# A nanobody against a CBM2 domain

The target is a CBM2 domain-containing protein from Streptosporangiaceae, possibly just one domain of it. The site is a face of beta strands and their adjoining loops, and the binder is a nanobody of 124 residues.

Target sequence: MRLTRFRPGRFEAEVTIENTGAAPLNQWYVQWMMPMGITMTRAWHGMKMQSGPVGMIHAPESSPRLAPGKKASARFTATLKKGEDRPRFTDVTCG

Starting nanobody: DVQLVESGGGLVQPGGSLRLSCAYSGSIIRLNAMDWYRQAPGKERELVAGIAVNPGSGADSTNYADSVKGRFTISRDSAKNTVYLQMNSLKPEDTAVYYCNAIAWSGGKIGQYWGQGTQVTVSS

Predicted complex (target, then binder):
Amino acid sequence: MRLTRFRPGRFEAEVTIENTGAAPLNQWYVQWMMPMGITMTRAWHGMKMQSGPVGMIHAPESSPRLAPGKKASARFTATLKKGEDRPRFTDVTCG
Amino acid sequence: DVQLVESGGGLVQPGGSLRLSCAYSGSIIRLNAMDWYRQAPGKERELVAGIAVNPGSGADSTNYADSVKGRFTISRDSAKNTVYLQMNSLKPEDTAVYYCNAIAWSGGKIGQYWGQGTQVTVSS
Repeated sequence: MRLTRFRPGRFEAEVTIENTGAAPLNQWYVQWMMPMGITMTRAWHGMKMQSGPVGMIHAPESSPRLAPGKKASARFTATLKKGEDRPRFTDVTCG
Repeated sequence: DVQLVESGGGLVQPGGSLRLSCAYSGSIIRLNAMDWYRQAPGKERELVAGIAVNPGSGADSTNYADSVKGRFTISRDSAKNTVYLQMNSLKPEDTAVYYCNAIAWSGGKIGQYWGQGTQVTVSS
């Protein structure tokens, strides 16, 4: 994951997943922990979901599989409290 | 097609303890997260505690609202398809309907599912 744009009260980020296994991933996803008070607002090339400080990007319905050795990328925007610094993304998991 | 059933609520004196259970069932392909929320009368629903499920070898990640940190513990028993909220040192301010929430892959899509809630009342 990487932060692509940061402004007071909002940011954009890019999420990339690579299938390093031998089997296809069906309905791939990435999820992470982030500071409290962040709200994901829009996503492209992936479906956003959120549970408090847990952020998620799931495979889009149009492209759910990720073949072995392949990568997928998604982008999202989010809001945060004005005055907060750039967020850190921790405990990143995928599948 | 995912069902969540909360239980374990009730009336307890200040300083007491309760353990809430959230049993989940249905055609679950992948469980991503489970959370407890609460809503007191006239207030907005708020996150209490949550689990982000780790599909690999690492432990699940947990999170807590500041107001309950150190008093409440969330845990998951995957063999019983149940998430627990251990609530210790209860205060009158903890009085609310407690809701279980899950983010899960079921029925060919990722979705968010809610239980019907269980009442917790902390009063003398």

Every structure and every verdict on binding here comes from computation rather than experiment. Numbering is sequential along each chain, with no antibody scheme applied. Edits always refer to the binder, and each variant is built on and compared with the incumbent, the best design so far.

## The CDR loops and the strand face

In which direction does p.Asn32Asp + p.Asn54Phe + p.Ile110Thr push predicted binding? Downward. In the starting design, Asn32 in CDR1 hydrogen-bonds to target Gln31, Asn54 in CDR2 grazes target Thr93, and Ile110 in CDR3 rests on target Met49 and His58. The variant has no reliable docked structure, so we cannot tell which change hurts.

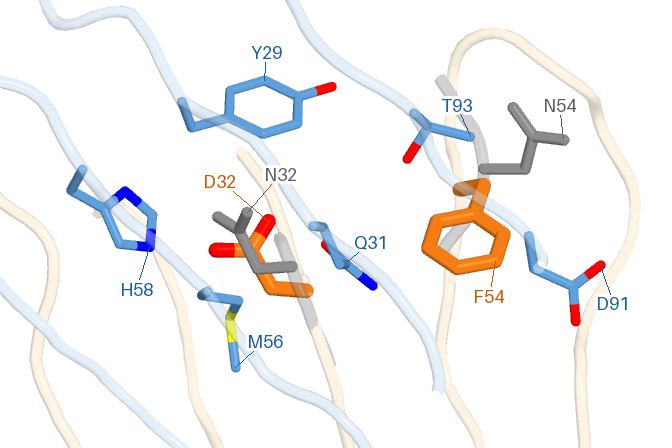
p.Asn32Asp and p.Asn54Phe near target Gln31, Met56 and Thr93, with old side chains gray, new ones orange and target residues blue. Throughout, dashed lines are the polar contacts of just the one model drawn; the text follows the consensus of the predictions, so the two can differ.

How would you tag p.Met34Ala + p.Gln112Glu: better, worse or tie? Better, by prediction, and it becomes the incumbent. In CDR1, Met34 has no lasting contact, whereas Ala34 and its neighbor Asp35 gain backbone hydrogen bonds to target Ser51. In CDR3, Glu112 turns a glancing touch into packing on target Met49 and a hydrogen bond to the Gln50 backbone. Together the edits seem to seat the binder closer to this strand.

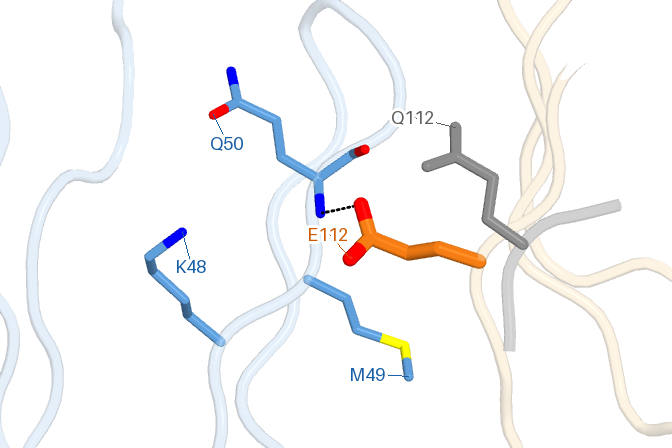
p.Gln112Glu beside target Lys48, Met49 and Gln50.

Would p.Ile103Arg + p.Ile110Leu make a stronger or a weaker candidate? Much weaker, the prediction suggests. Ile103 in CDR3 covers target Met49, Gln50, Ser51 and Met56. Arginine bonds to the Gln50 backbone but abandons Met56, while Leu110 also leaves Met56 and reaches target Met47 and Glu61. A charged side chain may suit this methionine-rich patch poorly.

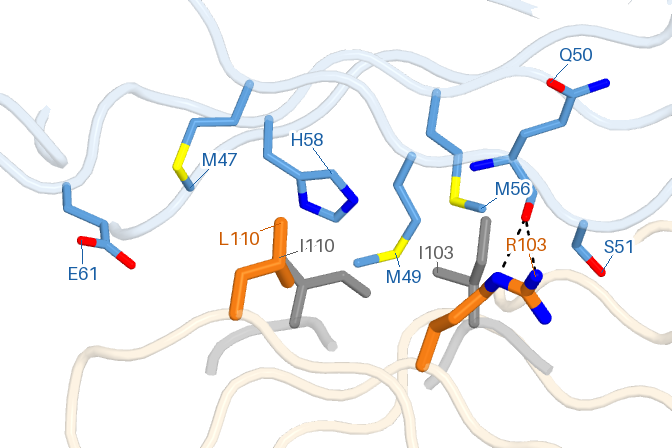
p.Ile103Arg and p.Ile110Leu among target Met47, Met49, Gln50, Met56, His58 and Glu61.

Is p.Ile103Val + p.Gly111Phe expected to bind worse than the incumbent? Yes, far worse. Valine, one carbon shorter, keeps target Met49 and Ser51 but loses Gln50 and Met56, and Phe111 finds no stable partner. Binder Asn32 also loses its hydrogen bonds to target Gln31. Hydrophobicity alone may not suffice at position 103; reach could matter too.

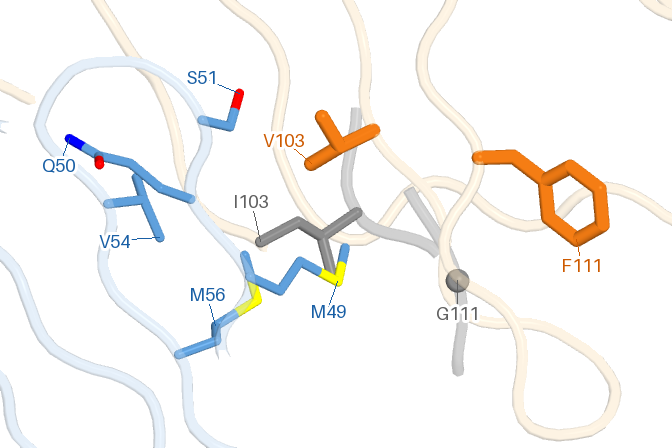
p.Ile103Val and p.Gly111Phe with target Met49, Gln50, Ser51 and Met56.

## CDR3 around target Met49

Which way does p.Ile28Ser + p.Ile110Phe move computed binding? Upward, and both edits carry forward. Position 28 in CDR1 has no regular contact before or after. Phe110 retains isoleucine's partners, target Met49, Met56 and His58, and adds Tyr29. A broad ring plausibly fits well among sulfur-containing and aromatic side chains, although the edit is not tested alone.

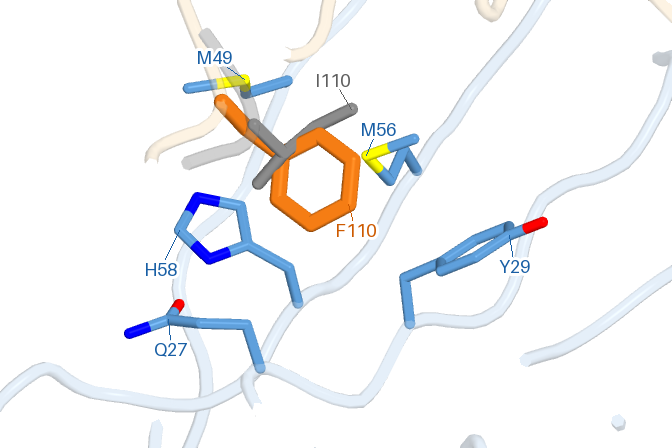
p.Ile110Phe among target Tyr29, Met49, Met56 and His58.

Is p.Ala102Ser + p.Gly111Asp better, worse or a tie? Worse, as modelled. These CDR3 positions only brush target Ser51 and Met49, respectively, both before and after. Framework Ser61 loses its packing on target Met33, but the contacts offer little explanation for the drop.

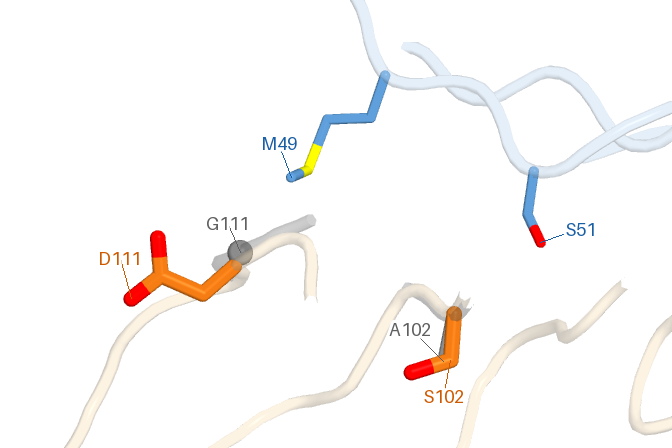
p.Ala102Ser and p.Gly111Asp near target Ser51 and Met49.

Does p.Val53Ser + p.Phe110Met give a stronger or a weaker candidate? Far weaker, by prediction. Val53 in CDR2 bonds to target Gln31 through its backbone, and Phe110 spans four target side chains. No dependable complex emerges for the variant. Trading a rigid ring for flexible methionine may be costly, but the serine could also be responsible.

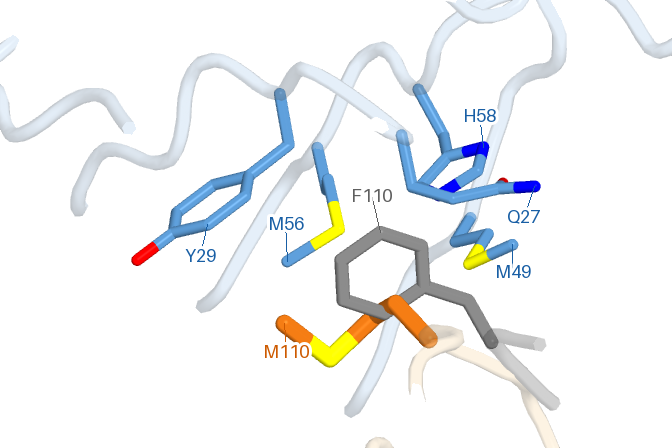
p.Phe110Met with target Tyr29, Met49, Met56 and His58.

Is p.Asn32Thr + p.Ala34Gln + p.Phe110Thr predicted to fall below the incumbent? Yes, by a wide margin, and its placement on the target is uncertain. It alters the asparagine that bonds to target Gln31, enlarges the alanine beside target Ser51, and replaces the ring with a small polar group. Any of these could contribute.

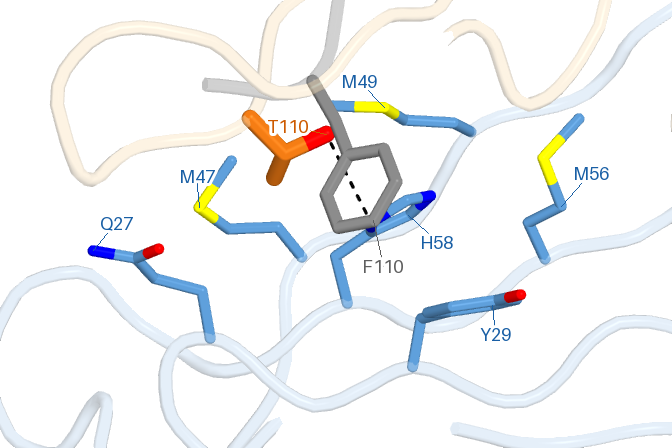
p.Phe110Thr with target Tyr29, Met49, Met56 and His58.

Where does p.Pro55Asn + p.Glu112Trp take expected binding? Nowhere much, so the incumbent stays. Asn55 in CDR2 gives up proline's packing on target Thr93 and just skims Tyr29. Trp112 loses contact with target Met49 but keeps the hydrogen bond to the Gln50 backbone, which suggests that this bond matters more than a negative charge.

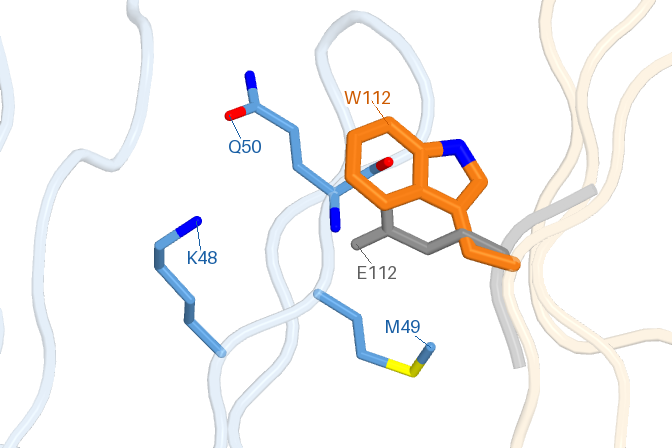
p.Glu112Trp beside target Lys48, Met49 and Gln50.

## CDR2 and the flanks of the site

Better, worse or tie for p.Val53Ile + p.Asn54Ile + p.Trp105Phe? Better, in the computed comparison, and we have a new incumbent. Ile53 keeps the backbone bond to target Gln31, and Phe105 in CDR3 lies against target Gln27 as tryptophan does. Ile54 now packs on target Asp91 and Thr93, where asparagine hardly reaches. That added surface is a plausible source of the gain.

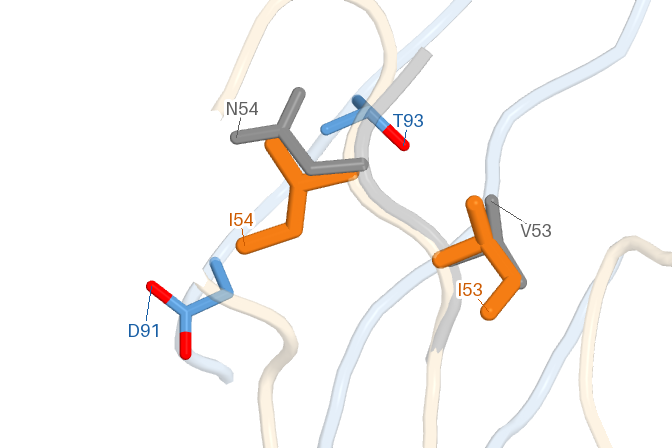
p.Asn54Ile and p.Val53Ile with target Asp91 and Thr93.

Would you expect a stronger or a weaker candidate from p.Ile103Ser + p.Gly108Leu? The prediction is much weaker, with no trustworthy binding arrangement. Serine is probably too small and polar to cover target Met49 and Met56 as isoleucine does. Leucine, replacing a CDR3 glycine at the fringe of target Gln27, may also constrain the loop.

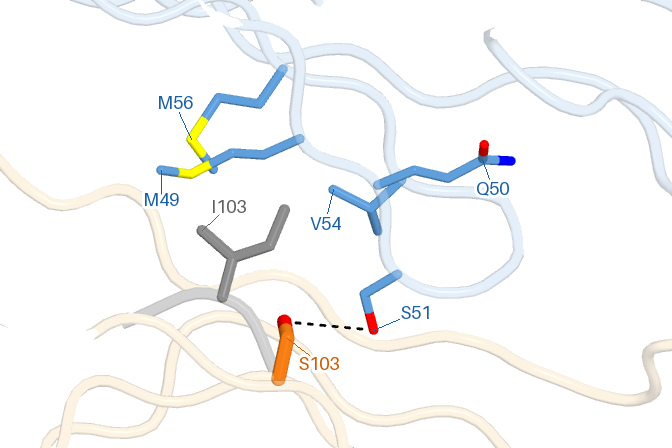
p.Ile103Ser with target Met49, Gln50, Ser51 and Met56.

Does p.Gly50Ala + p.Asn101Ser + p.Glu112Ser bind worse than the incumbent in the model? Yes, it does. Ala50 in CDR2 gains packing on target Pro53, and Ser101 in CDR3 remains marginal. Ser112, however, loses both the packing on target Met49 and the bond to Gln50, perhaps because it is too short. Backbone bonds from binder positions 34 and 35 to target Ser51 also disappear.

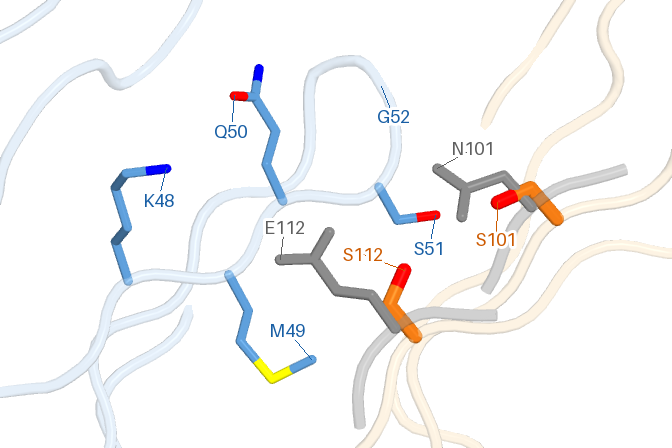
p.Glu112Ser and p.Asn101Ser along target Met49, Gln50, Ser51 and Gly52.

In which direction does p.Arg30Gln + p.Phe105Asn + p.Phe110Gln shift predicted binding? Downward. Position 30 in CDR1 loses only a faint contact with target Tyr29. Asn105 lets go of target Gln27, and Gln110 retains just Met49 and Met56, dropping Gln27, Tyr29 and His58. The amides seem unable to replace the surface that the two rings supply.

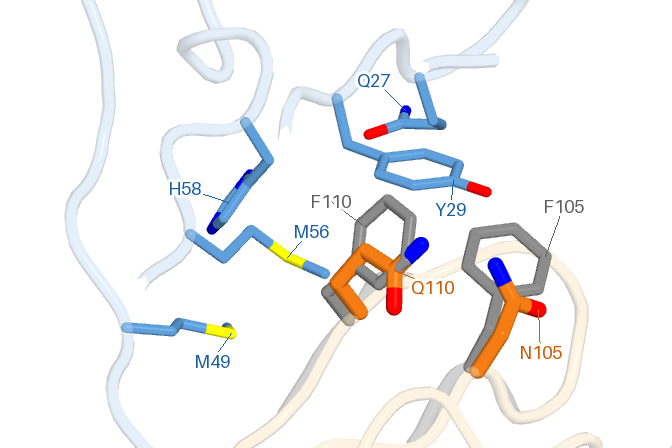
p.Phe110Gln and p.Phe105Asn with target Gln27, Tyr29, Met49, Met56 and His58.

Which tag fits p.Asn32His + p.Gly111Tyr + p.Glu112Tyr: better, worse or tie? A predicted tie, so none of these edits is kept. His32 preserves hydrogen bonding to target Gln31 and packing on Met56, and adds Tyr29. Tyr111 hardly meets target Met49, while Tyr112 reproduces glutamate's contacts. The existing interactions survive, and the extra bulk brings no net gain.

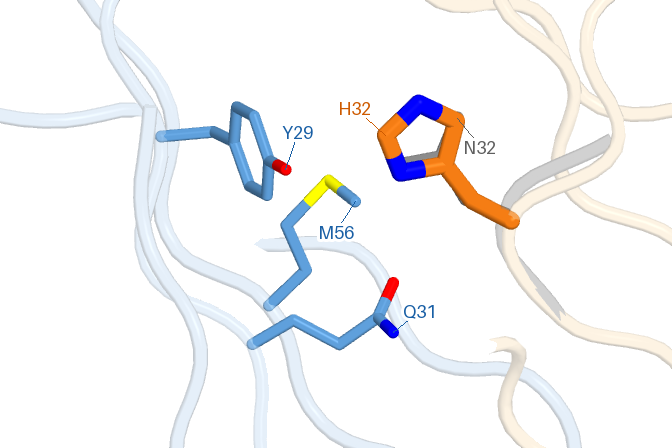
p.Asn32His with target Tyr29, Gln31 and Met56.

## The strand edge and turn at target Gln50 to Pro53

Is p.Arg30Glu + p.Asp35Ser + p.Ile54Leu a stronger or a weaker candidate? Stronger, the model indicates, and it takes over as incumbent. Glu30 makes no persistent contact, and Leu54 keeps target Asp91 but releases Thr93. Ser35 retains aspartate's hydrogen bonds to target Ser51 and the Gly52 backbone, with less packing. Binder Tyr37 and Asn101 gain bonds to Gly52 and Ser51, respectively, though Asn32 and Ala34 each lose one. The small, neutral serine may let its neighbors approach the turn.

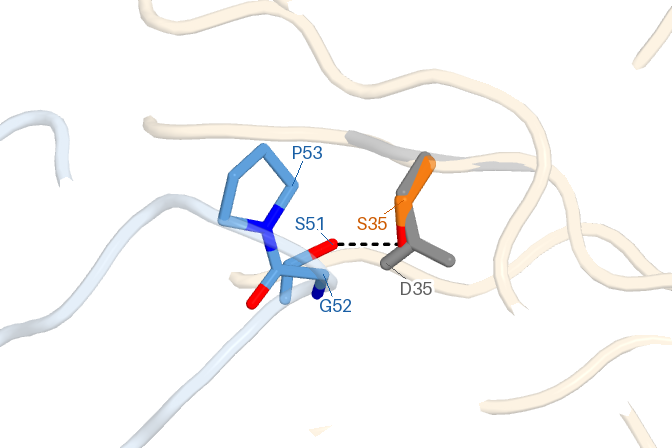
p.Asp35Ser beside target Ser51, Gly52 and Pro53.

Is p.Gly111Asp + p.Glu112Lys computed to be worse than the incumbent? Yes. Asp111, like glycine, only grazes target Met49. Lys112 loses the packing on Met49 and the bond to the Gln50 backbone. Nearby target Lys48 might disfavor another positive charge, but Asp111 also appeared in an earlier losing variant, so the cause remains open.

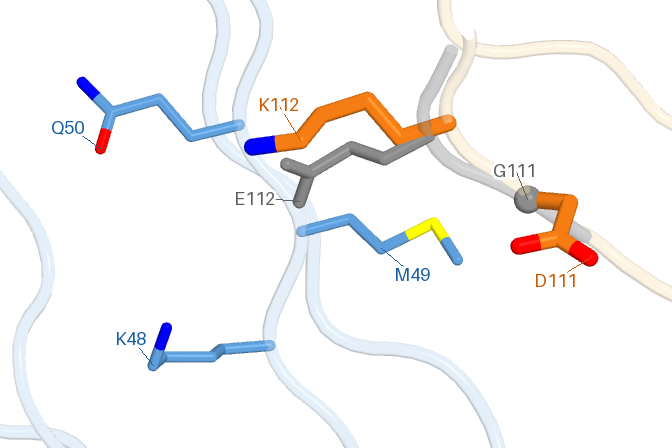
p.Glu112Lys and p.Gly111Asp near target Lys48, Met49 and Gln50.

Which way does p.Ile103Leu + p.Phe105Gly + p.Phe110Leu push modelled binding? Down. Leu103 keeps all of isoleucine's partners, but Gly105 has no side chain to lay against target Gln27. Leu110 picks up Gln27 while surrendering target Met49 and His58. The contacts point more toward the missing rings than toward position 103.

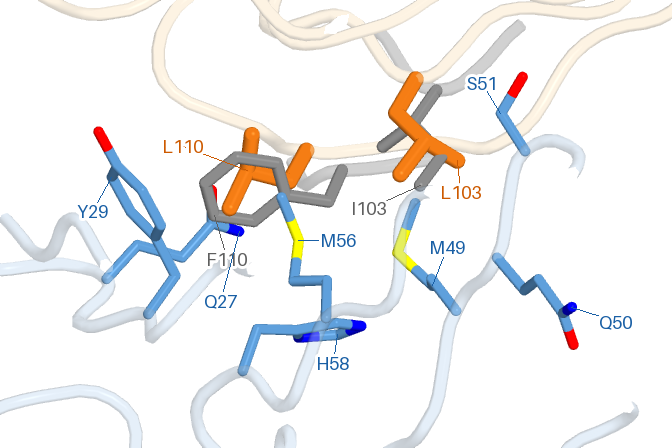
p.Phe110Leu and p.Ile103Leu with target Gln27, Tyr29, Met49, Met56 and His58.

Would you call p.Asn32Arg + p.Ala34Met + p.Ser35Asp better, worse or a tie? Far worse, by prediction. Arg32 still bonds to target Gln31, though no longer through its backbone, and leaves Met56. Met34 stays peripheral, and Asp35 lacks serine's backbone bond to target Ser51. Framework Tyr37 and Leu47 lose their holds on target Gly52 and Pro53. Methionine and aspartate both occur in the starting design, but here three larger side chains together may displace the binder.

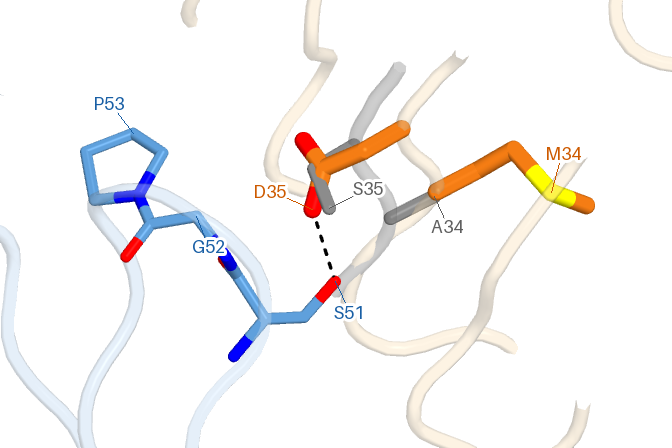
p.Ser35Asp and p.Ala34Met beside target Ser51, Gly52 and Pro53.

Does p.Asn32Thr + p.Ser35Val yield a stronger or a weaker candidate? A much weaker one, as computed. Thr32 bonds to target Gln31 but no longer packs on Met56. Val35 touches target Ser51 and Gly52 without any of serine's hydrogen bonds, and the same framework contacts vanish. A nonpolar side chain probably leaves polar groups at this turn unsatisfied.

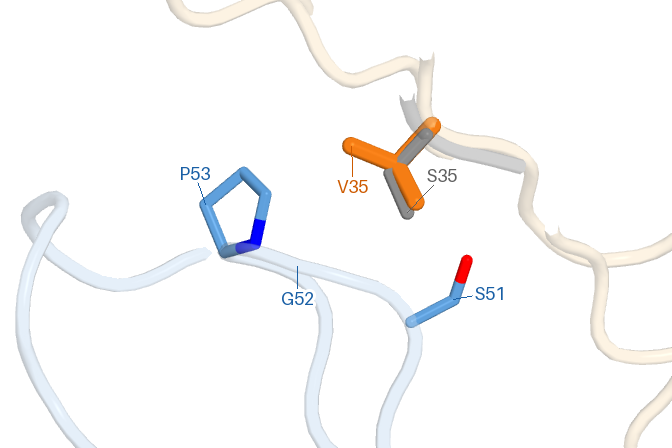
p.Ser35Val beside target Ser51, Gly52 and Pro53.

## What this target wants

The best design overall is the incumbent established by p.Arg30Glu + p.Asp35Ser + p.Ile54Leu. It is predicted to bind far better than the start, with a confidently modelled interface. Its full set of changes is p.Ile28Ser + p.Arg30Glu + p.Met34Ala + p.Asp35Ser + p.Val53Ile + p.Asn54Leu + p.Trp105Phe + p.Ile110Phe + p.Gln112Glu.

Final nanobody: DVQLVESGGGLVQPGGSLRLSCAYSGSSIELNAASWYRQAPGKERELVAGIAILPGSGADSTNYADSVKGRFTISRDSAKNTVYLQMNSLKPEDTAVYYCNAIAFSGGKFGEYWGQGTQVTVSS

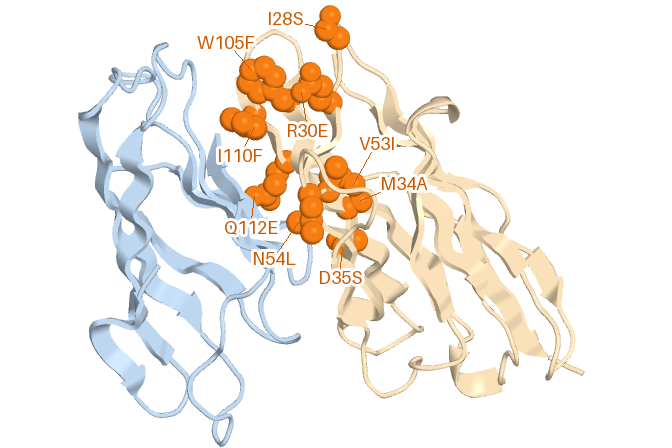
The final complex, with the target pale blue, the binder pale orange and side chains that differ from the start as orange spheres.

Because every variant combines edits, the preferences at single positions are inferences. Over target Met49 and Met56, the predictions favor hydrophobic cover from CDR3: isoleucine at 103, and phenylalanine at 110 extending to target Tyr29 and His58. They also favor an aromatic ring at 105 against target Gln27, and isoleucine or leucine at 54 beside target Asp91.

Along target Gln50 to Gly52, they favor hydrogen bonds, supplied by a small, polar Ser35 next to a compact Ala34, and by Tyr37 and Asn101. Position 112 should reach the target Gln50 backbone, as glutamate, tyrosine and tryptophan do. Asparagine or histidine at 32 can both bond to target Gln31 and pack on Met56, while framework Leu47 and Asn63 cover the region around target Pro53.

The predictions argue against shortening or charging position 103, removing the rings at 105 and 110, crowding positions 32 to 35, placing valine at 35, and putting aspartate at 111 or serine or lysine at 112.